The binder covered a surface of an ASCH domain-containing protein from a Candidatus Aenigmatarchaeota archaeon where an N-terminal loop, a short strand and several helices meet, mixing basic side chains with aromatic and aliphatic ones.

Target sequence: MRRLFLKQKYLNYILEGKKTLEGRVGYDNIRRFKIGDYVYLNGKYKAQIVGIRKYSTFAEALSEENYKLLIPDANSIKEAIEVYNNLYPLWKQKNFGVYIFEIKYPV

The binder was a 123-residue nanobody, numbered sequentially rather than by an antibody scheme.

Starting sequence: QVQLVESGGGLAKPGGSLRLSCVATGTISRIQFMGWYRQAPGKDRELVAEISSSGDIIYADSVKGRFTISRDDAKNAVYLQMSDLKSEDTAVYYCNINDLEELPIHYDFIEYWGQGTRVTVSS

Computed backbone of the complex, before any changes:
Amino acid sequence: MRRLFLKQKYLNYILEGKKTLEGRVGYDNIRRFKIGDYVYLNGKYKAQIVGIRKYSTFAEALSEENYKLLIPDANSIKEAIEVYNNLYPLWKQKNFGVYIFEIKYPV
Amino acid sequence: QVQLVESGGGLAKPGGSLRLSCVATGTISRIQFMGWYRQAPGKDRELVAEISSSGDIIYADSVKGRFTISRDDAKNAVYLQMSDLKSEDTAVYYCNINDLEELPIHYDFIEYWGQGTRVTVSS
Repeated sequence: MRRLFLKQKYLNYILEGKKTLEGRVGYDNIRRFKIGDYVYLNGKYKAQIVGIRKYSTFAEALSEENYKLLIPDANSIKEAIEVYNNLYPLWKQKNFGVYIFEIKYPV
Repeated sequence: QVQLVESGGGLAKPGGSLRLSCVATGTISRIQFMGWYRQAPGKDRELVAEISSSGDIIYADSVKGRFTISRDDAKNAVYLQMSDLKSEDTAVYYCNINDLEELPIHYDFIEYWGQGTRVTVSS
């Protein structure tokens, strides 16, 4: 069973259709996702991975992706990049890579 | 660092029983999932059983009704009681633990694996 866990606020954005992208660094479990895989958000809500895009950093990713679909409550690309840089220092991003998942919910 | 120590493997006869144990040592914050995987010669590693911190359990179809998984959070341990063993249960059994790292907007899994314990079932 594949799972992703989010804080409730960001899970709610997905359930409400405001968030369709999820950003992670490429730890082993993240690298195993494939397009078409089903994922259970917080172990409960069935969703589907419909896109996977890879970048070297979140700054690069957010120059290509719609930041509102990742962090709906951010007010700028700069703010969204700062959110991810606080989660993952630059060395983690470069060493593991940045993965942007496109999530379809409901399925 | 986290280390997993597995024990309880060995030789069994068909219809016999074995009990596998796995104890996690080191700095551990919050173990969400504990489980057992197995790998027979020439096959891919497959899930045998998994138990969550809330007690939800998943078994592979091939072991349902014969194997029982349990966990002891005070000891950071997970157990697999194997009964009615069959030759097709012969494999190296690996303990797997997922520690859930809390971050500001989501959680990451930190995954740990044991070195494996061999189970051989032969007549």

All structures and binding effects were computed, and none was tested experimentally. Each mutant was compared with the parent sequence, the best design up to that point.

## Mutant 1: CDR1 and CDR2

Introducing phenylalanine 33 to valine and glutamate 50 to proline sharply lowered predicted affinity. The binder's Phe33 had rested against target Arg3 and Phe5, while its Glu50 formed a salt bridge with that arginine. Valine is shorter and proline is uncharged and may distort the backbone, but the mutant could not be placed reliably, leaving their separate effects unknown.

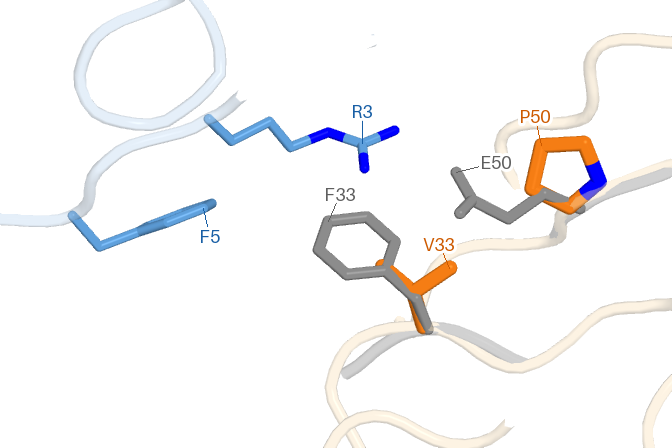
Phenylalanine 33 to valine and glutamate 50 to proline, overlaid on the parent's pose near target Arg3 and Phe5, with old side chains gray, new ones orange and target residues blue. Only one of the repeated predictions is pictured each time, with dashes for its possible hydrogen bonds; the text counts only contacts that most of the models share.

## Mutant 2: CDR3

Next came proline 104 to arginine, aspartate 108 to arginine and isoleucine 110 to valine. Predicted affinity worsened greatly, and no trustworthy complex emerged. Binder Pro104 and Ile110 had touched target Leu87 and Tyr27, respectively. Binder Asp108 had paired with target Arg24, so reversing its charge plausibly caused repulsion.

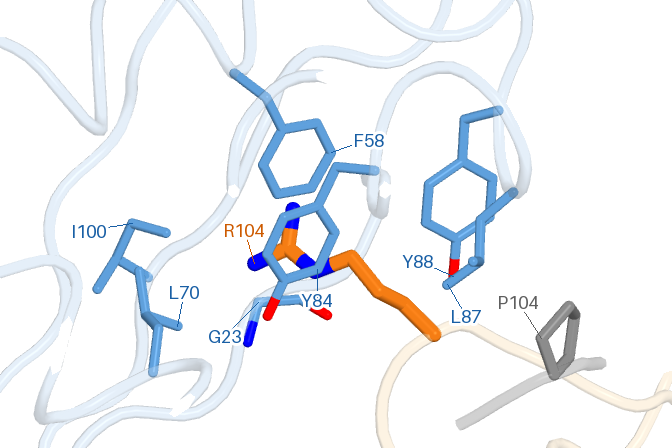
Proline 104 to arginine, overlaid on the parent's pose, with target Tyr84, Leu87 and Tyr88.

## Mutant 3: position 33

The phenylalanine 33 to lysine mutant was predicted to associate more readily than the parent sequence, and replaced it. Lysine made no lasting contact where the ring had met target Arg3 and Phe5. The binder also lost its Glu50 salt bridge and the backbone hydrogen bond from its Leu103 to target Lys7. These losses did not explain the gain.

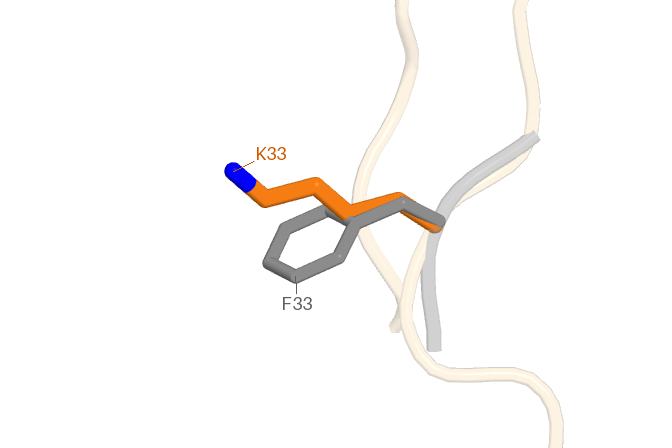
Phenylalanine 33 to lysine, with the old binder overlaid on the new pose and no target residue near enough to draw.

## Mutant 4: CDR3

Isoleucine 105 to leucine, histidine 106 to glycine and phenylalanine 109 to leucine left a much weaker predicted binder, with no dependable pose. Both leucines preserved hydrophobic character. Glycine was the most drastic change, removing a ring that had contacted target Leu6, Arg24 and Tyr88 and hydrogen-bonded to that tyrosine.

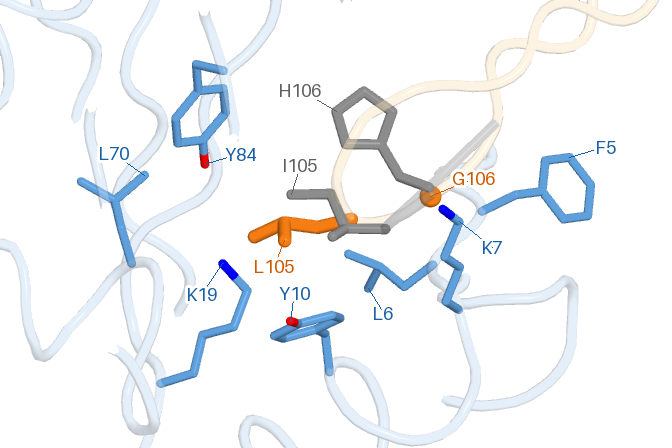
Isoleucine 105 to leucine and histidine 106 to glycine, with target Phe5, Leu6, Lys7, Tyr10 and Tyr84.

## Mutant 5: positions 33 and 109

Against the parent sequence, the mutant combining lysine 33 to phenylalanine with phenylalanine 109 to leucine was predicted to bind far tighter, and was carried forward. Binder Phe33 again met target Arg3 and Phe5, and both lost polar contacts returned.

Only Leu109 now distinguished the design from the start, so it accounted for the net gain. Like the phenylalanine before it, it lay against target Phe5; the smaller side chain perhaps fitted there more easily.

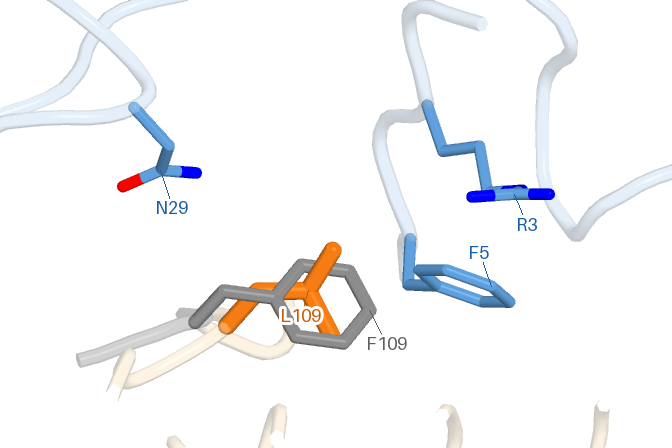
Phenylalanine 109 to leucine, with target Arg3, Phe5 and Asn29.

## Mutant 6: position 108

Introducing aspartate 108 to glycine cut predicted affinity severely and left the binding mode unresolved. The aspartate had formed a salt bridge with target Arg24, nestled against target Tyr27 and Tyr88, and hydrogen-bonded to the latter. Glycine offered no side chain for any of this and may also have loosened the loop.

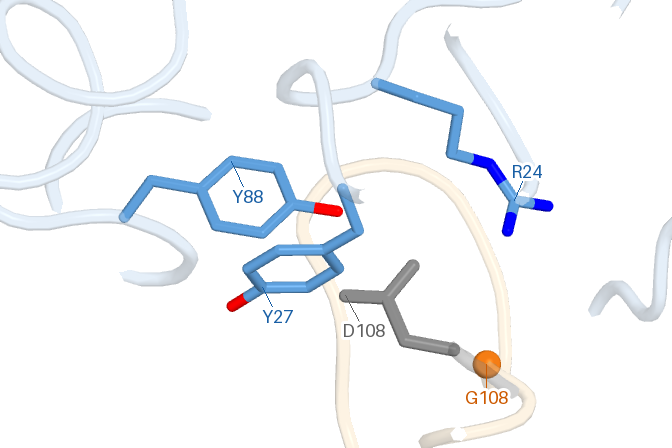
Aspartate 108 to glycine, overlaid on the parent's pose, with target Arg24, Tyr27 and Tyr88.

## Mutant 7: CDR3

This mutant carried glutamate 102 to arginine, proline 104 to glutamate and glutamate 111 to glutamine. Predicted affinity fell steeply, with no credible pose. The original glutamates had paired with target Lys7 and Arg32, respectively. Losing those attractions probably outweighed any relief from removing binder Glu111's charge near target Asp28, though the proline change could also have contributed.

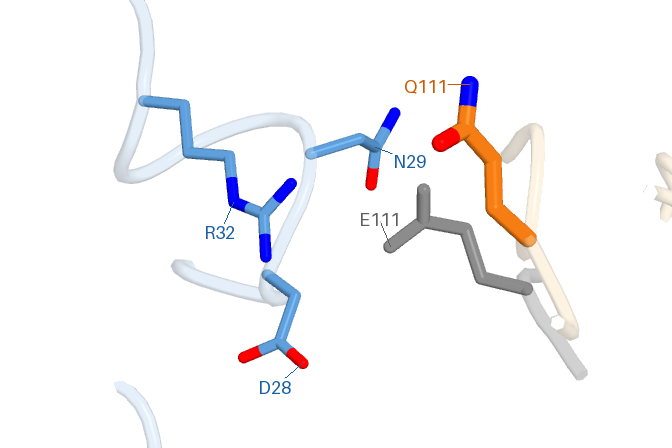
Glutamate 111 to glutamine, with target Asp28, Asn29 and Arg32.

## Mutant 8: positions 33 and 107

With phenylalanine 33 to tryptophan and tyrosine 107 to histidine, the binder was predicted to associate far less readily. Its Tyr107 had lain along target Phe5, Leu6 and Lys7, with backbone hydrogen bonds to target Phe5 and Arg24. Histidine may have covered that stretch poorly, or tryptophan crowded target Arg3; the pose was too uncertain to tell.

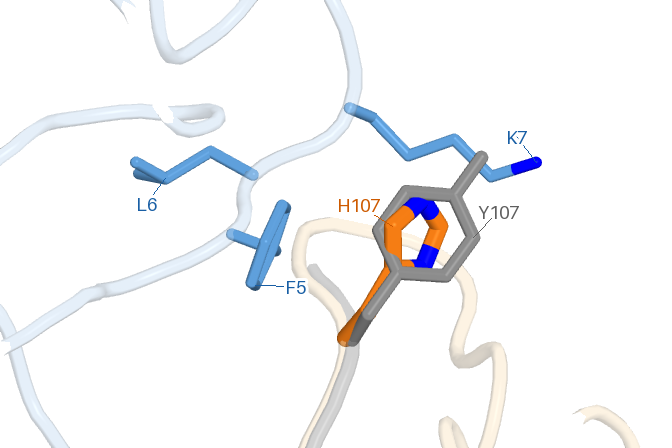
Tyrosine 107 to histidine, with target Phe5, Leu6 and Lys7.

## Mutant 9: CDR2 and CDR3

Glutamate 50 to glutamine, proline 104 to glutamate and histidine 106 to aspartate made a far weaker predicted binder that could not be positioned reliably. The mutations neutralized the partner of target Arg3 and put acids where rings had met target Leu87 and Leu6. Charges near these leucines were plausibly costly.

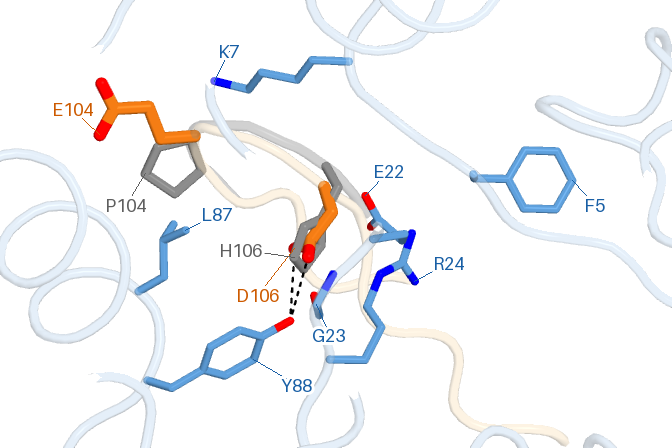
Histidine 106 to aspartate and proline 104 to glutamate, with target Arg24, Leu87 and Tyr88.

## Mutant 10: position 102

Compared with the parent sequence, the glutamate 102 to tryptophan mutant was predicted to bind much more weakly. Glutamate had both lain against target Lys7 and paired with its charge. The bulky, neutral indole could not supply that pairing, and no convincing complex formed in the model.

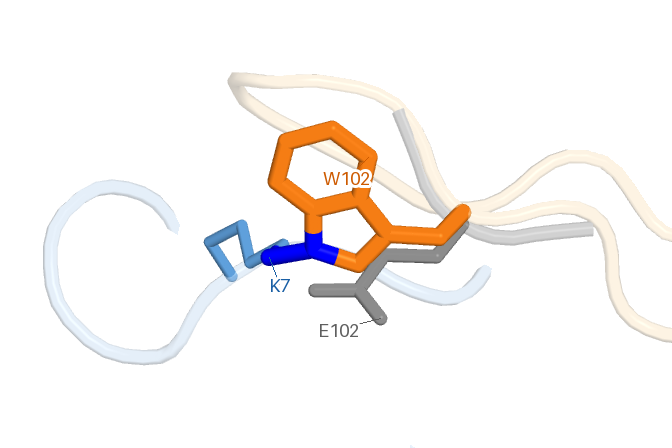
Glutamate 102 to tryptophan, with target Lys7.

## Mutant 11: CDR1 and CDR3

Introducing isoleucine 28 to phenylalanine, leucine 103 to histidine and isoleucine 105 to leucine raised predicted affinity, and all three were kept. Binder Leu105 retained the backbone hydrogen bond to target Lys7 and contacts with target Tyr10, Val83 and Tyr84, while exchanging target Leu87 for Ile71.

Binder His103 still touched target Leu87 but gave up target Tyr88 and its own backbone bond to Lys7. Position 28 had no persistent contact before or after. Leucine may have suited the hydrophobic pocket better, but no mutation was isolated.

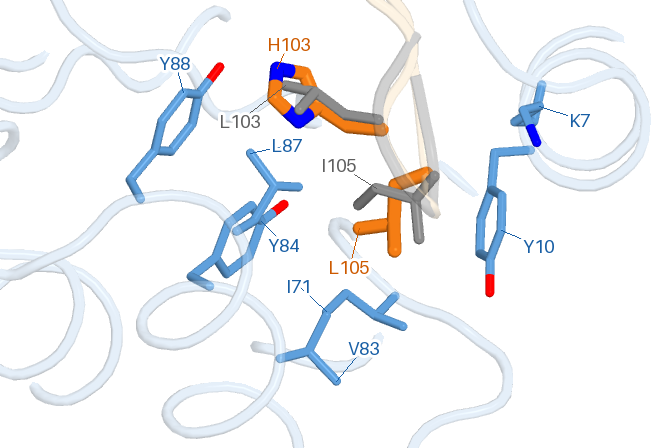
Isoleucine 105 to leucine and leucine 103 to histidine, with target Tyr10, Ile71, Val83, Tyr84 and Leu87.

## Mutant 12: position 50

The next mutation was glutamate 50 to lysine. Predicted affinity worsened greatly. The salt bridge to target Arg3 vanished, binder Phe33 left target Arg3 and Phe5, and binder Leu109 also left Phe5. Repulsion between lysine and arginine probably displaced this whole edge of the interface.

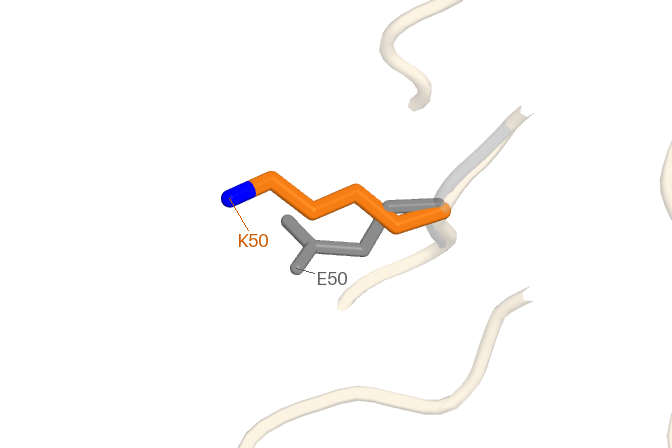
Glutamate 50 to lysine, with the old binder overlaid on the new pose and no target residue near enough to draw.

## Mutant 13: positions 50 and 107

The mutant with glutamate 50 to tyrosine and tyrosine 107 to phenylalanine was expected to associate much less readily. Binder Phe107 preserved the original tyrosine's contacts and backbone bonds, whereas binder Tyr50 only grazed target Arg3. The missing salt bridge was the likelier cause, although the lost hydroxyl was not tested alone.

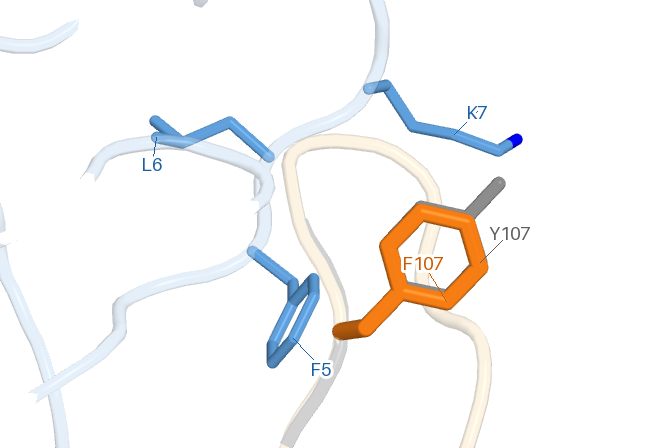
Tyrosine 107 to phenylalanine, with target Phe5, Leu6 and Lys7.

## Mutant 14: CDR2 and CDR3

Isoleucine 58 to valine, leucine 100 to alanine and leucine 109 to tyrosine left a weaker predicted binder. Valine lost faint contacts with target Met1 and Arg3. Alanine no longer reached target Phe5, though the new tyrosine did. Binder Glu101 gained a hydrogen bond to target Tyr27 and a salt bridge to target Lys92, apparently too little to offset altered packing around Phe5.

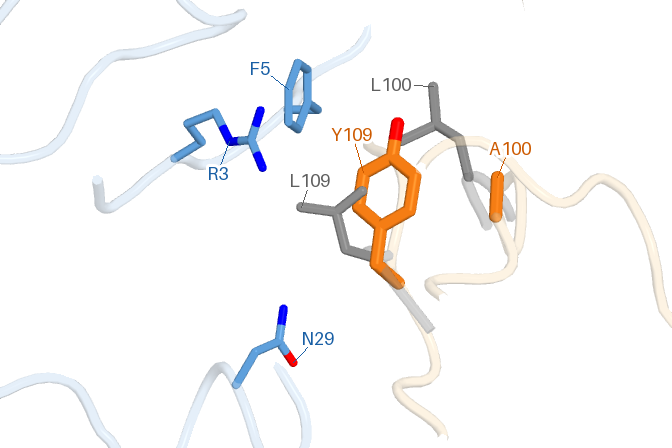
Leucine 109 to tyrosine and leucine 100 to alanine, with target Arg3, Phe5 and Asn29.

## Mutant 15: CDR1 and CDR3

Against the parent sequence, a mutant with phenylalanine 33 to serine, tyrosine 107 to leucine and leucine 109 to phenylalanine was predicted to bind more weakly. Serine left the interface, while binder Phe109 stayed against target Phe5. Binder Leu107 kept its backbone bonds and contact with target Phe5, but no longer covered target Leu6 and Lys7.

The binder also lost the Glu50 salt bridge, Leu100's contact with target Phe5 and His106's with target Leu6. Its Glu101 again engaged target Tyr27 and Lys92, evidently without compensating.

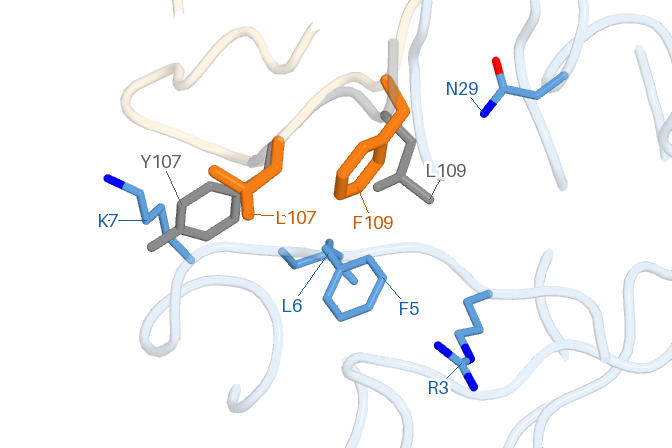
Tyrosine 107 to leucine and leucine 109 to phenylalanine, with target Arg3, Phe5, Leu6 and Lys7.

## Mutant 16: CDR3

Introducing leucine 105 to aspartate, histidine 106 to glutamine and glutamate 111 to threonine greatly lowered predicted affinity. Aspartate merely skimmed the pocket, probably because burying its charge was costly. Glutamine kept the hydrogen bond to target Tyr88 but lost target Leu6, and threonine gave up the bridge to target Arg32. Binder positions 105 and 107 lost their backbone pairing with target Lys7 and Phe5.

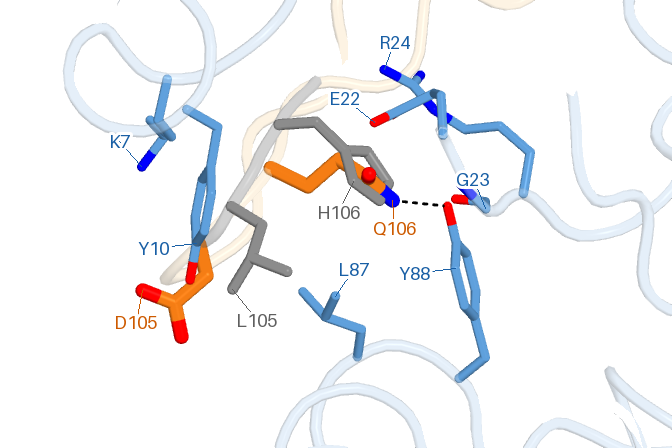
Histidine 106 to glutamine and leucine 105 to aspartate, with target Lys7, Tyr10, Arg24, Leu87 and Tyr88.

## Mutant 17: CDR3

Leucine 100 to valine, tyrosine 107 to histidine and aspartate 108 to leucine came next. Predicted affinity dropped sharply, and the pose was indeterminate. Two side chains contacting target Phe5 had shrunk, and leucine could not pair with target Arg24, consistent with the earlier losses when binder Asp108 was replaced.

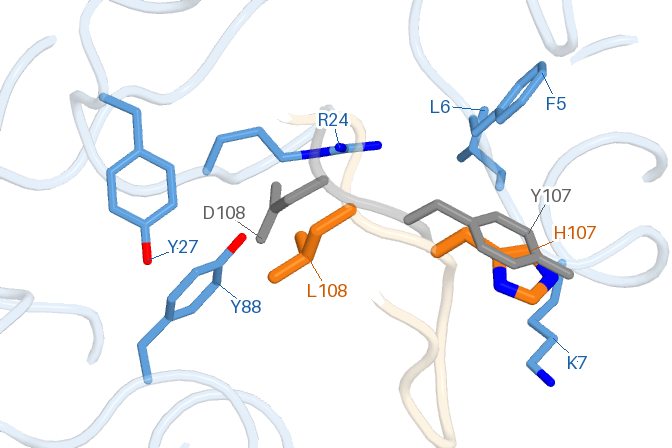
Tyrosine 107 to histidine and aspartate 108 to leucine, with target Phe5, Arg24, Tyr27 and Tyr88.

## Mutant 18: position 102

The glutamate 102 to methionine mutant was predicted to associate far less readily. Methionine still lay against target Lys7 but formed no salt bridge, and binder Pro104 slipped off target Leu87. Together with the tryptophan result, this suggested that contact alone could not replace the negative charge.

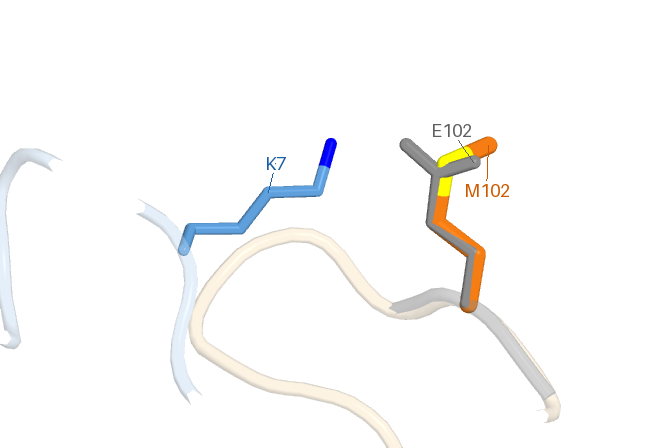
Glutamate 102 to methionine, with target Lys7.

## Mutant 19: CDR2 and CDR3

Isoleucine 58 to histidine, histidine 106 to isoleucine and leucine 109 to aspartate left a much weaker predicted binder with no reliable placement. Binder Ile58 had been peripheral. More plausibly, isoleucine's inability to hydrogen-bond with target Tyr88, or the new charge beside target Phe5, was responsible.

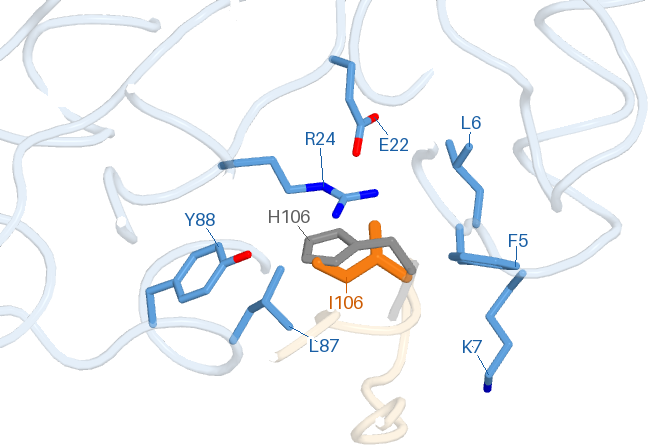
Histidine 106 to isoleucine, with target Leu6, Arg24, Leu87 and Tyr88.

## The resulting design

Mutant 11 was the best overall, with a confidently modeled interface and far stronger predicted binding than the start. It carried isoleucine 28 to phenylalanine, leucine 103 to histidine, isoleucine 105 to leucine and phenylalanine 109 to leucine.

Final sequence: QVQLVESGGGLAKPGGSLRLSCVATGTFSRIQFMGWYRQAPGKDRELVAEISSSGDIIYADSVKGRFTISRDDAKNAVYLQMSDLKSEDTAVYYCNINDLEEHPLHYDLIEYWGQGTRVTVSS

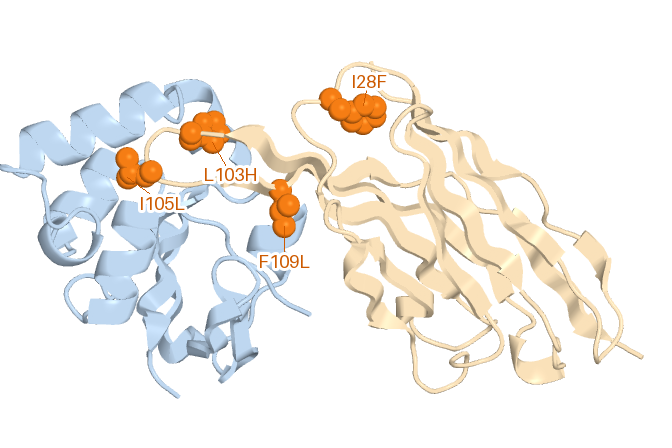
The whole final complex, with the target pale blue, the binder pale orange and side chains that differ from the start as orange spheres.

## What the target wanted

The predictions favored acidic binder residues facing the target's basic ones: Glu50 for Arg3, Glu102 for Lys7 and Asp108 for Arg24. Single mutations supported each, although mutant 3 improved without the Glu50 bridge. Binder Glu111, facing target Arg32, was changed only in combinations.

They also favored a CDR3 that paired its backbone with target Phe5 and Lys7. On the binder, this went with an aliphatic residue at 105 for the pocket around target Tyr10 and Tyr84, histidine at 106 to hydrogen-bond with target Tyr88, and a large aromatic at 107. Target Phe5 was best served by binder Phe33, Leu100 and Leu109, with leucine preferred over phenylalanine at 109. These packing preferences, apart from that last one, rested largely on combined mutations.

The predictions argued against neutralizing or reversing the three key acids and, less directly, against putting charges on the hydrophobic patches or trading packing around target Phe5 for new polar contacts.